# Fitting a nanobody to a snail C-type lectin domain

The surface this nanobody covers is made mostly of loops, with acidic side chains set among aromatic and small polar ones. It belongs to a C-type lectin domain-containing protein from the apple snail Pomacea canaliculata. All structures and outcomes here come from a computational model, and none has been measured.

Target sequence: MKTQGVLVLLLVVTGLSEQQCPRSWTQRDESCYVVLDRVVTWLSAREFCEAVGGHLVEVESADENNFLLNMLKTHGVTGAWIGLEDIIEEGRFVWTTSQKEASFTNWSTGEPDDLQGQDCVWMTNTSPFTPGAWDDADCASYQVHAVCEQGLLEAY

Starting nanobody, 122 residues: QVQLVESGGGLVQAGASLRLSCAASGSFSRNFVNVMGWYRQAPGKQRELVAAITIGKGRTNYADSVKGRFTISRDRAKNMVYLQMNSLKPEDTAVYYCNFEGIFGRIILDSWGQGTQVTVSS

Predicted structure:
Amino acid sequence: MKTQGVLVLLLVVTGLSEQQCPRSWTQRDESCYVVLDRVVTWLSAREFCEAVGGHLVEVESADENNFLLNMLKTHGVTGAWIGLEDIIEEGRFVWTTSQKEASFTNWSTGEPDDLQGQDCVWMTNTSPFTPGAWDDADCASYQVHAVCEQGLLEAY
Amino acid sequence: QVQLVESGGGLVQAGASLRLSCAASGSFSRNFVNVMGWYRQAPGKQRELVAAITIGKGRTNYADSVKGRFTISRDRAKNMVYLQMNSLKPEDTAVYYCNFEGIFGRIILDSWGQGTQVTVSS
């Protein structure tokens, strides 16, 4: 008398969409980051980040700031542009992509700042600054590295 | 290359003031981060930061031991930095070195002055 066997078909679930960062970008949470491996002006950095599918990094928390500082240290760079600027209204710093005023800030201390003009913001990793503190500099003439940010991409 | 000329050191009594000056000459790019300041070294101790200032924006950093007593400033037109040292203590006795850093991404091109002795007697 043959016993009826129940064939258990194991289905391997394949084709799940995975979101990931582009090659050579570093993931944190839902964001991808890359350090530009050359010094540029802030204006050129913004254009480069947009050309590679991202934007200059927008720093929204102390935890994100610390993550970015660690990226700068790993790359051995003395600092990098972030996406904060007061180009439209002097003294009013906004994130250039989102157009939101910064709620989190990490400004360097110190005076005086006696220069006028358009200011753009970089995260420092060099003396005399506290590591990870921000400084403002001329958008068109100062040159440092930069950090680009973008969201996760679909992997197919 | 940047060359540094220091002045203003000497022997003073505790509680007195001194002003150190440092002149930078030579070529440096204003398109990169340029920092000047002073470090000091007492006998048998490591060289430590005293105060530093960025040439462009005038951002400052001070060692905790000198906050409120020392003030760093710069004259961008003359490529000078100054250290006003008030309420001097015997613990401030050291050789004070002027420093210049031209920072180009991963490259740091620094220059040092010859040092000037500051001696504070009790």

Numbering runs sequentially along each chain, with no antibody scheme. Each round mutates the nanobody and is compared with the current lead, the best design up to that point.

## The edges of the site

Round 1: what does G58Y+T60L do in CDR2?

Prediction: The pair comes out behind. Binder G58 and T60 only graze the target's T109–E111 stretch, and with the larger residues the model finds no reliable pose. There may be too little room beside this loop, though either mutation could be responsible.

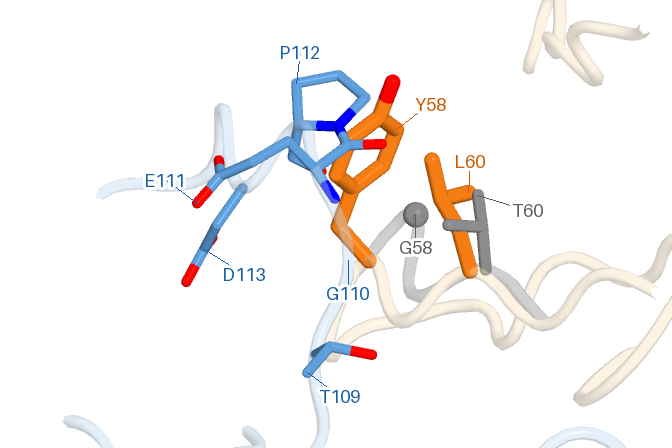
G58Y+T60L laid onto the earlier pose near target T109–D113, with old side chains gray, new ones orange and target residues blue. In every panel, a dashed line is a polar contact in that particular model; the description keeps to bonds found in a majority of the models.

Round 2: how does N31D+F32L+F104A fare across CDR1 and CDR3?

Prediction: Predicted affinity falls. In the lead, N31 shares a backbone hydrogen bond with target Q143, F32 has no consistent partner, and F104 brushes target V39. The variant cannot be placed with confidence. Removing aromatic bulk or adding negative charge near an acidic surface could each explain that.

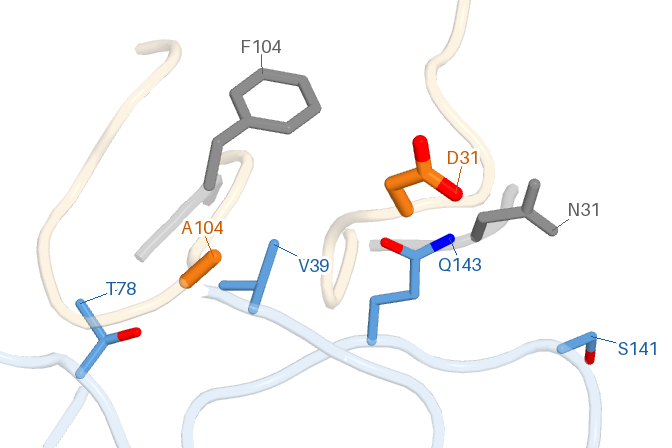
N31D and F104A overlaid on the earlier pose, with target V39, T78, S141 and Q143.

Round 3: what about R106N alone, in CDR3?

Prediction: This variant is predicted to bind more weakly. The arginine forms a salt bridge with target D37, hydrogen-bonds to the backbone of H75 and lies against G76 and V77. With asparagine the pose becomes uncertain, probably because it has neither the reach nor the charge for that job.

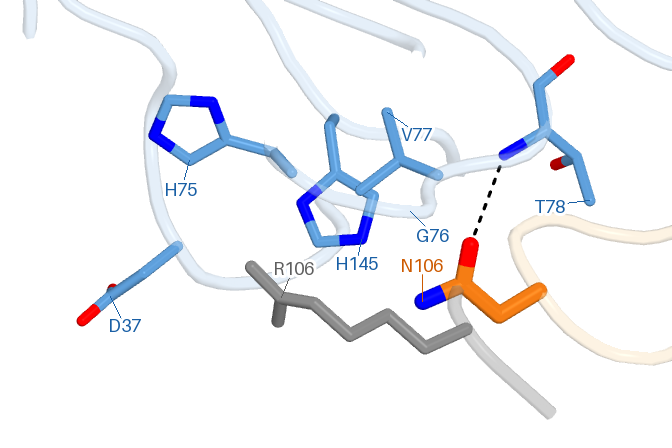
R106N beside target D37, H75–T78 and H145.

## The target's P128–F129 loop and its flanks

Round 4: what happens with V35I+N61V, in CDR1 and CDR2?

Prediction: A large predicted gain makes this the current lead. Where V35 touches target P128, the longer isoleucine reaches F129 too. Position 61 trades a hydrogen bond to the P128 backbone for packing against F129, while binder N31 and F104 settle against target Q143. Surrounding the target's phenyl ring with nonpolar side chains likely helps, though the credit belongs to the pair.

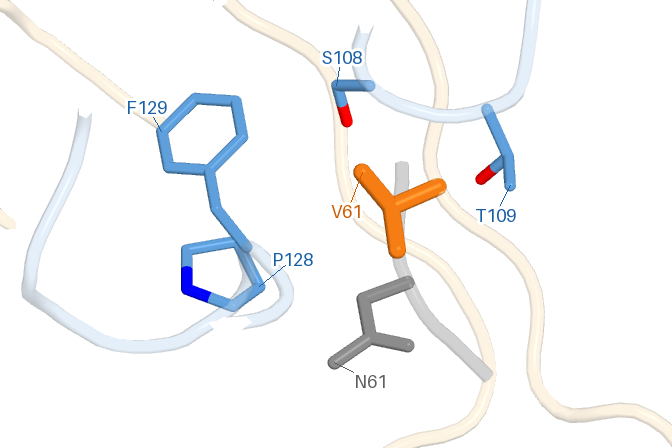
N61V with target S108, T109, P128 and F129.

Round 5: how does the design respond to F104T in CDR3?

Prediction: Predicted affinity drops sharply. F104 now rests against target V39 and Q143, and the threonine variant has no dependable pose. A small polar side chain presumably cannot cover the surface that the ring does.

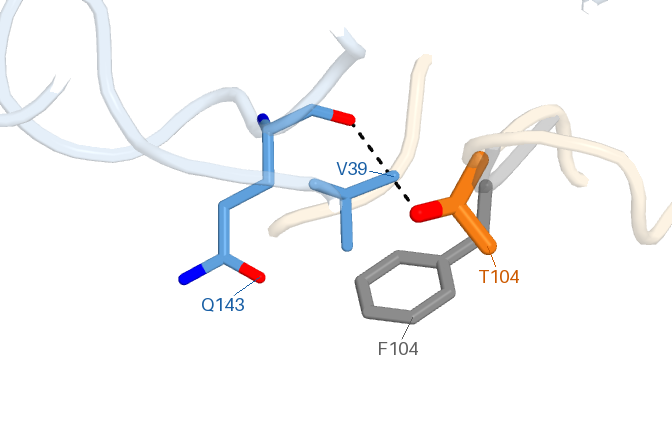
F104T next to target V39 and Q143.

Round 6: what follows from K57Q in CDR2?

Prediction: It comes out far behind in the prediction. K57 forms a salt bridge with target D119, packs against D136 and A137, and hydrogen-bonds to the backbone at D113, D114 and Q116. Glutamine could make hydrogen bonds too, yet no convincing complex emerges. That suggests this acidic patch needs the positive charge.

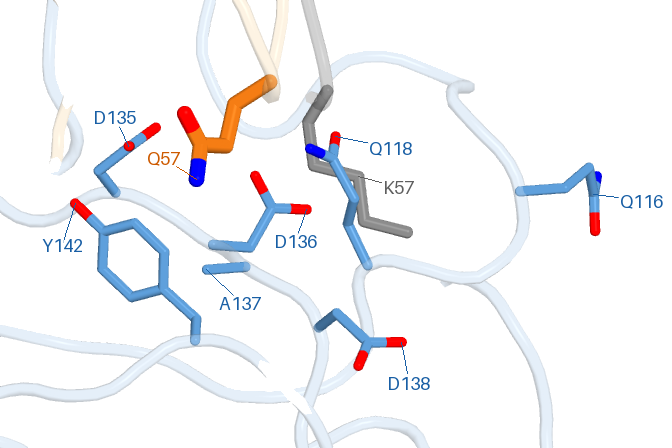
K57Q among target Q116, Q118, D135–D138 and Y142.

Round 7: where does G56P+G105F+I108S land?

Prediction: The result is a large predicted loss. Binder G56 hydrogen-bonds through its backbone to target Y142, G105 does likewise with T78, and I108 leans on T78. The model cannot settle on a pose for the variant. Proline restricts the backbone, phenylalanine adds bulk and serine removes nonpolar surface, so all three are suspects.

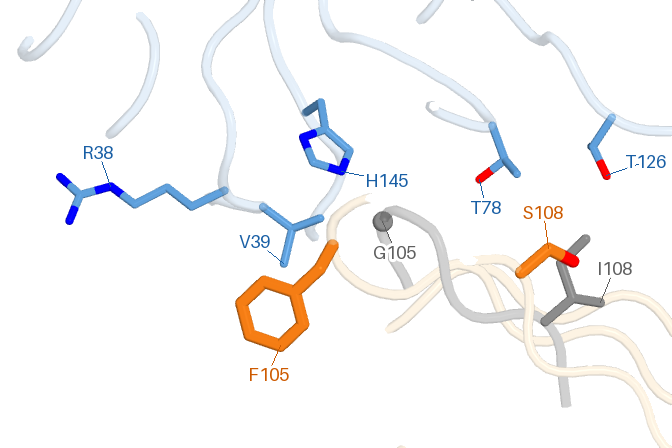
G105F and I108S with target R38, V39, T78, T126 and H145.

## Around the target's W122, T126 and S127

Round 8: what is the effect of E101Q in CDR3?

Prediction: Predicted affinity rises, and Q101 joins the current lead. Glutamate skims target T126–P128 and glutamine skims S127 and P128, so the contacts do not explain the gain. One possibility is that a neutral amide costs less to shield from water here than a charged carboxylate.

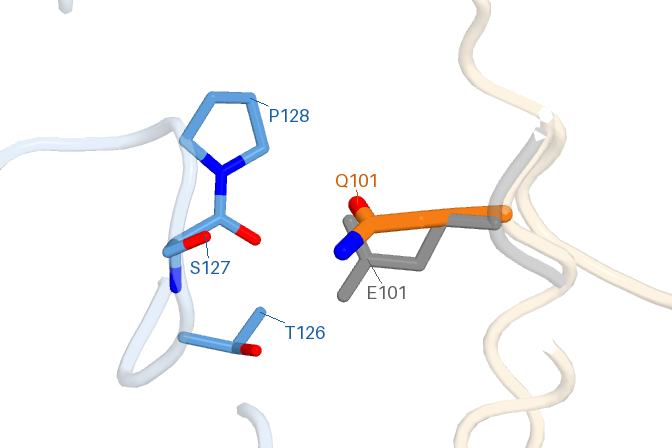
E101Q alongside target T126, S127 and P128.

Round 9: and I103F, further along CDR3?

Prediction: The design is predicted to bind much more weakly. Phenylalanine packs against the same target residues as isoleucine, T78 and T126, while neighbouring binder F104 loses its contact with target Q143. In this setting the ring may disturb the loop without finding a new partner.

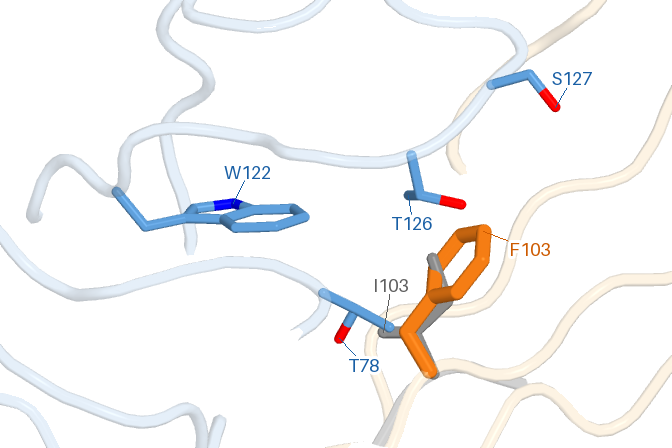
I103F with target T78, W122, T126 and S127.

Round 10: what comes of R30W+T54S, in CDR1 and CDR2?

Prediction: The pair falls well behind in the prediction. R30 lightly touches target S141 and Y142, whereas tryptophan makes no lasting contact. S54 still meets target F129, but without threonine's methyl group. Binder K57 exchanges its contacts with target Q116 and A137 for D86 and D119, and binder R59 loses a hydrogen bond to target S108. CDR2 seems to shift, and either mutation could be the cause.

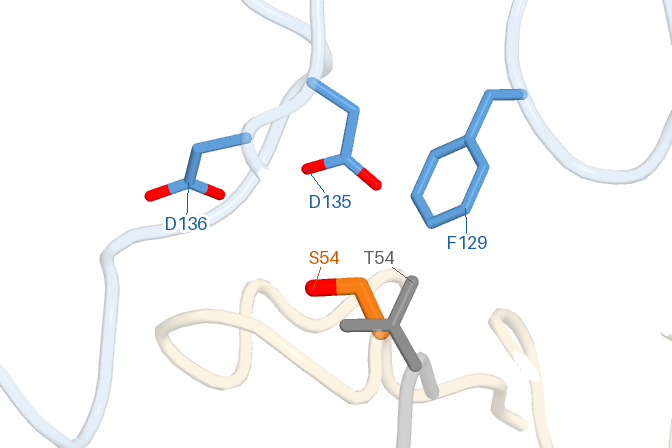
T54S near target F129, D135 and D136.

Round 11: how does V33Y+G56D+I103F, spanning all three CDRs, turn out?

Prediction: It comes out ahead and becomes the current lead. V33 packs against target W122 and Y142; tyrosine keeps W122, swaps Y142 for T126 and hydrogen-bonds to D135. F103 adds target S127 to T78 and T126, while D56 merely grazes target Q118. Binder K57 gains a salt bridge to target D135 and contacts with Q118 and D136, though it loses hydrogen bonds to D114 and Q116, and binder N31 loses its bond to target Q143.

Since I103F alone is a predicted loss, its effect appears to depend on its companions. Y33 and F103 both reach target T126 and may support each other, but this round does not isolate either.

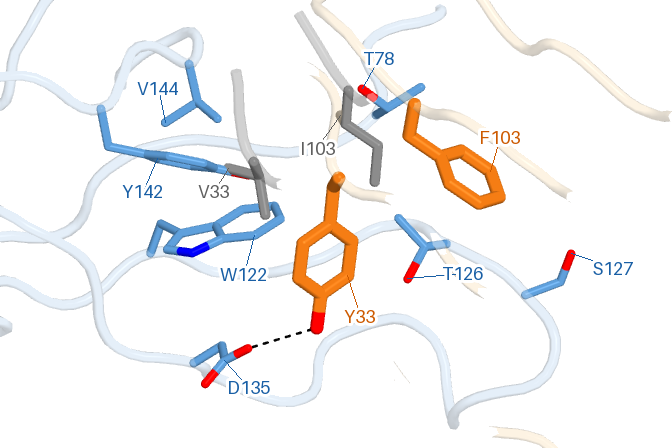
V33Y and I103F with target T78, W122, T126, S127, D135 and Y142.

Round 12: what does Y33M+I35H do in CDR1?

Prediction: Predicted affinity falls steeply. Methionine keeps the packing on target W122 and T126 but cannot replace tyrosine's hydrogen bond to D135. Histidine adds P128 and a bond to the S127 backbone on the target, while setting a polar ring against F129. Binder K57 and R59 also lose backbone hydrogen bonds, to target D113 and S108 respectively. The new contacts apparently do not make up for these changes.

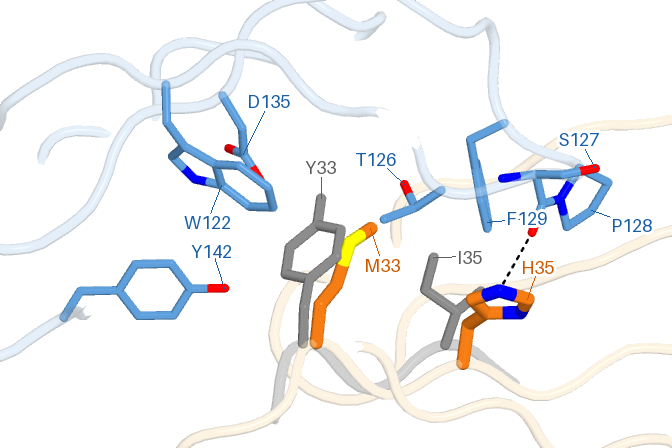
Y33M+I35H facing target W122, T126–F129 and D135.

## CDR3 along the target's T78, and CDR2 at F129

Round 13: what is the outcome of G58V+F103A+R106T?

Prediction: A heavy predicted loss, with no trustworthy pose. Alanine removes the ring that lies on target T78, T126 and S127, threonine removes the charge paired with target D37, and valine adds bulk near target E111. Round 3 suggests that losing R106 is harmful by itself, but the shares cannot be separated.

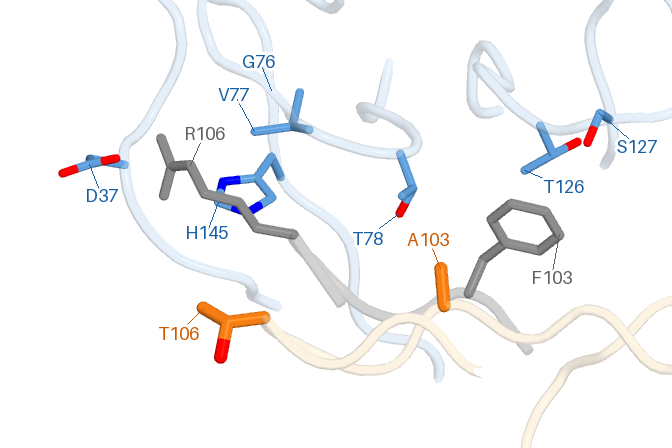
F103A and R106T superimposed on the earlier pose, with target D37, G76–T78, T126 and S127.

Round 14: how does G105L fare in CDR3?

Prediction: The variant is predicted to bind far more weakly. Glycine's backbone hydrogen-bonds to target T78, while leucine has no stable contact with the target. Binder K57 gains salt bridges to target E111 and D113, but K57 and R59 lose the same backbone bonds as in round 12. Together with round 7, this suggests that a bulky side chain at 105 keeps the backbone from approaching T78.

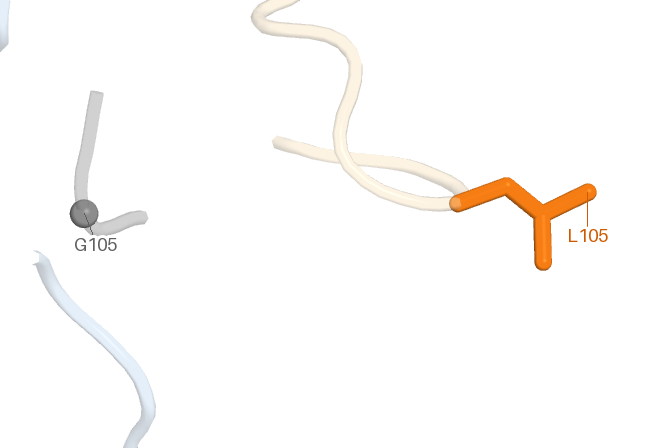
G105L with the old binder laid onto the new pose, where no target residue is close enough to draw.

Round 15: what happens with I35V+D56G+Q101I?

Prediction: This combination lands far behind in the prediction. Valine still touches target F129, and glycine gives up only a faint contact with target Q118. In the current lead Q101 hydrogen-bonds to target S127, which isoleucine's side chain cannot do. That is a plausible cost, although the other mutations may contribute.

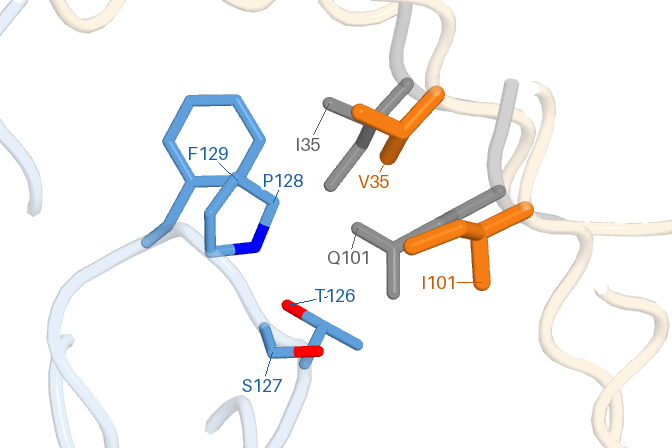
I35V and Q101I against target T126–F129.

Round 16: what does Q101E do on its own?

Prediction: Predicted affinity falls a long way. Glutamate only brushes target T78 and S127, and the hydrogen bond to S127 disappears. As in round 8, the model prefers the neutral amide to an acid of similar size. K57 and R59 again lose their backbone bonds, a pattern shared by such different mutations that it may reflect a general shift in the pose.

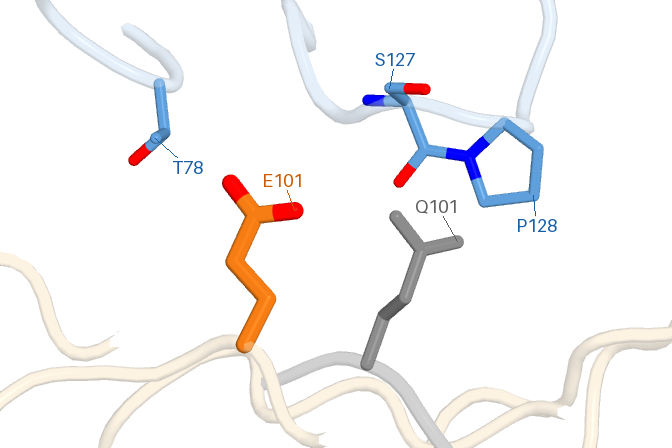
Q101E with target T78, S127 and P128.

Round 17: how about A52K+I107V, in CDR2 and CDR3?

Prediction: The predicted loss is large. A52 sits against target P128 and I107 barely reaches target T78; the variant yields no credible pose. A long, charged lysine crowding the proline seems the likelier cause, though it is not tested alone.

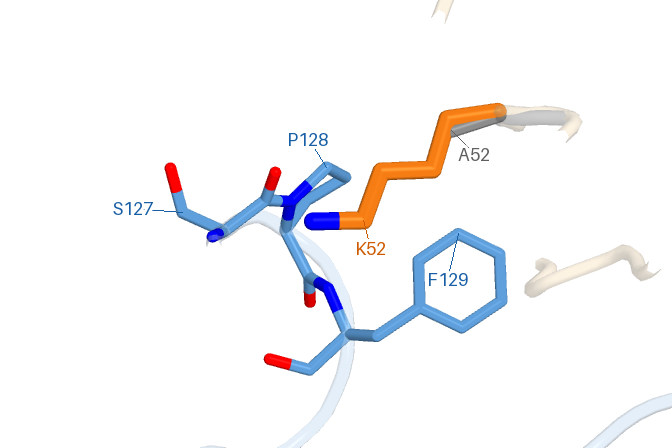
A52K placed on the earlier pose beside target S127, P128 and F129.

Round 18: what is the result of T54F in CDR2?

Prediction: It comes out well behind. Phenylalanine packs on target F129 as threonine does, but binder Y33 loses its hydrogen bond to target D135, and binder K57 lets go of target Q118 and the D113 backbone while pairing with E111. The ring is probably too large to fit without displacing its neighbours.

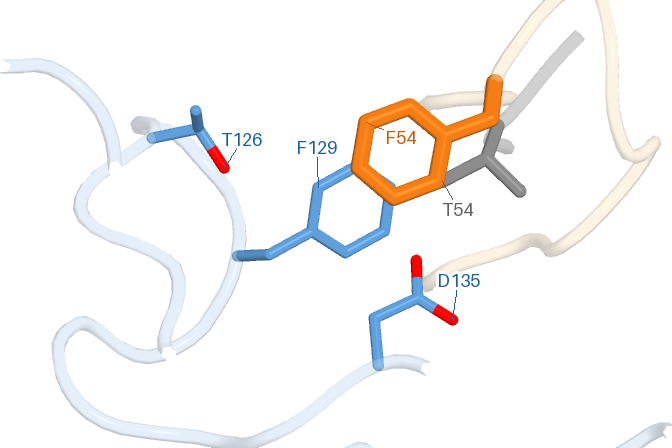
T54F with target T126, F129 and D135.

## The whole interface

The best design is the lead from round 11, which carries V33Y+V35I+G56D+N61V+E101Q+I103F. It is predicted to bind much more tightly than the starting nanobody, and the model is confident in its interface.

Final nanobody: QVQLVESGGGLVQAGASLRLSCAASGSFSRNFYNIMGWYRQAPGKQRELVAAITIDKGRTVYADSVKGRFTISRDRAKNMVYLQMNSLKPEDTAVYYCNFQGFFGRIILDSWGQGTQVTVSS

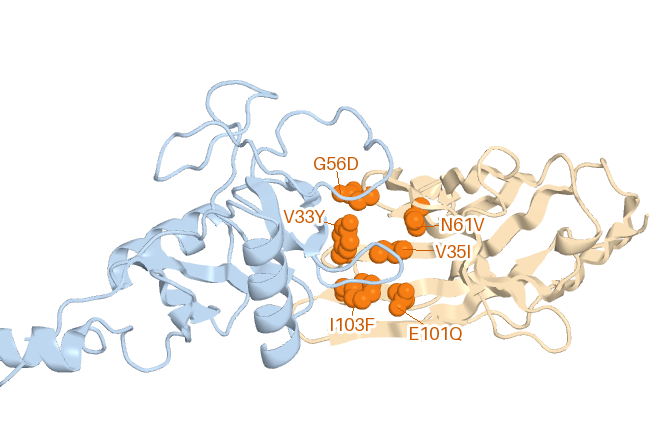
The final complex, with the target pale blue, the binder pale orange and side chains that differ from the start as orange spheres.

The predictions favor positive charge opposite the target's aspartates: binder K57 at D135 and D136, and R106 at D37. Binder R59 and R74 also pair with target D135 and D113, though neither is varied.

Around target P128 and F129, they favor compact, mostly nonpolar side chains, supplied by binder I35, A52, T54 and V61. Aromatic residues suit the nearby surface: binder Y33 spans target W122 and D135, F104 covers target V39, and F103 lies on target T126, although F103 is favored only together with Y33 and D56. Binder position 101 does best with a neutral glutamine facing target S127, and position 105 with a glycine whose backbone can meet target T78.

The predictions argue against neutralizing K57 or R106, shrinking F104, placing an acid at 101, or adding bulk at 54 or 105. Larger residues at 52 and 58 also look risky, though that evidence comes only from combined mutations.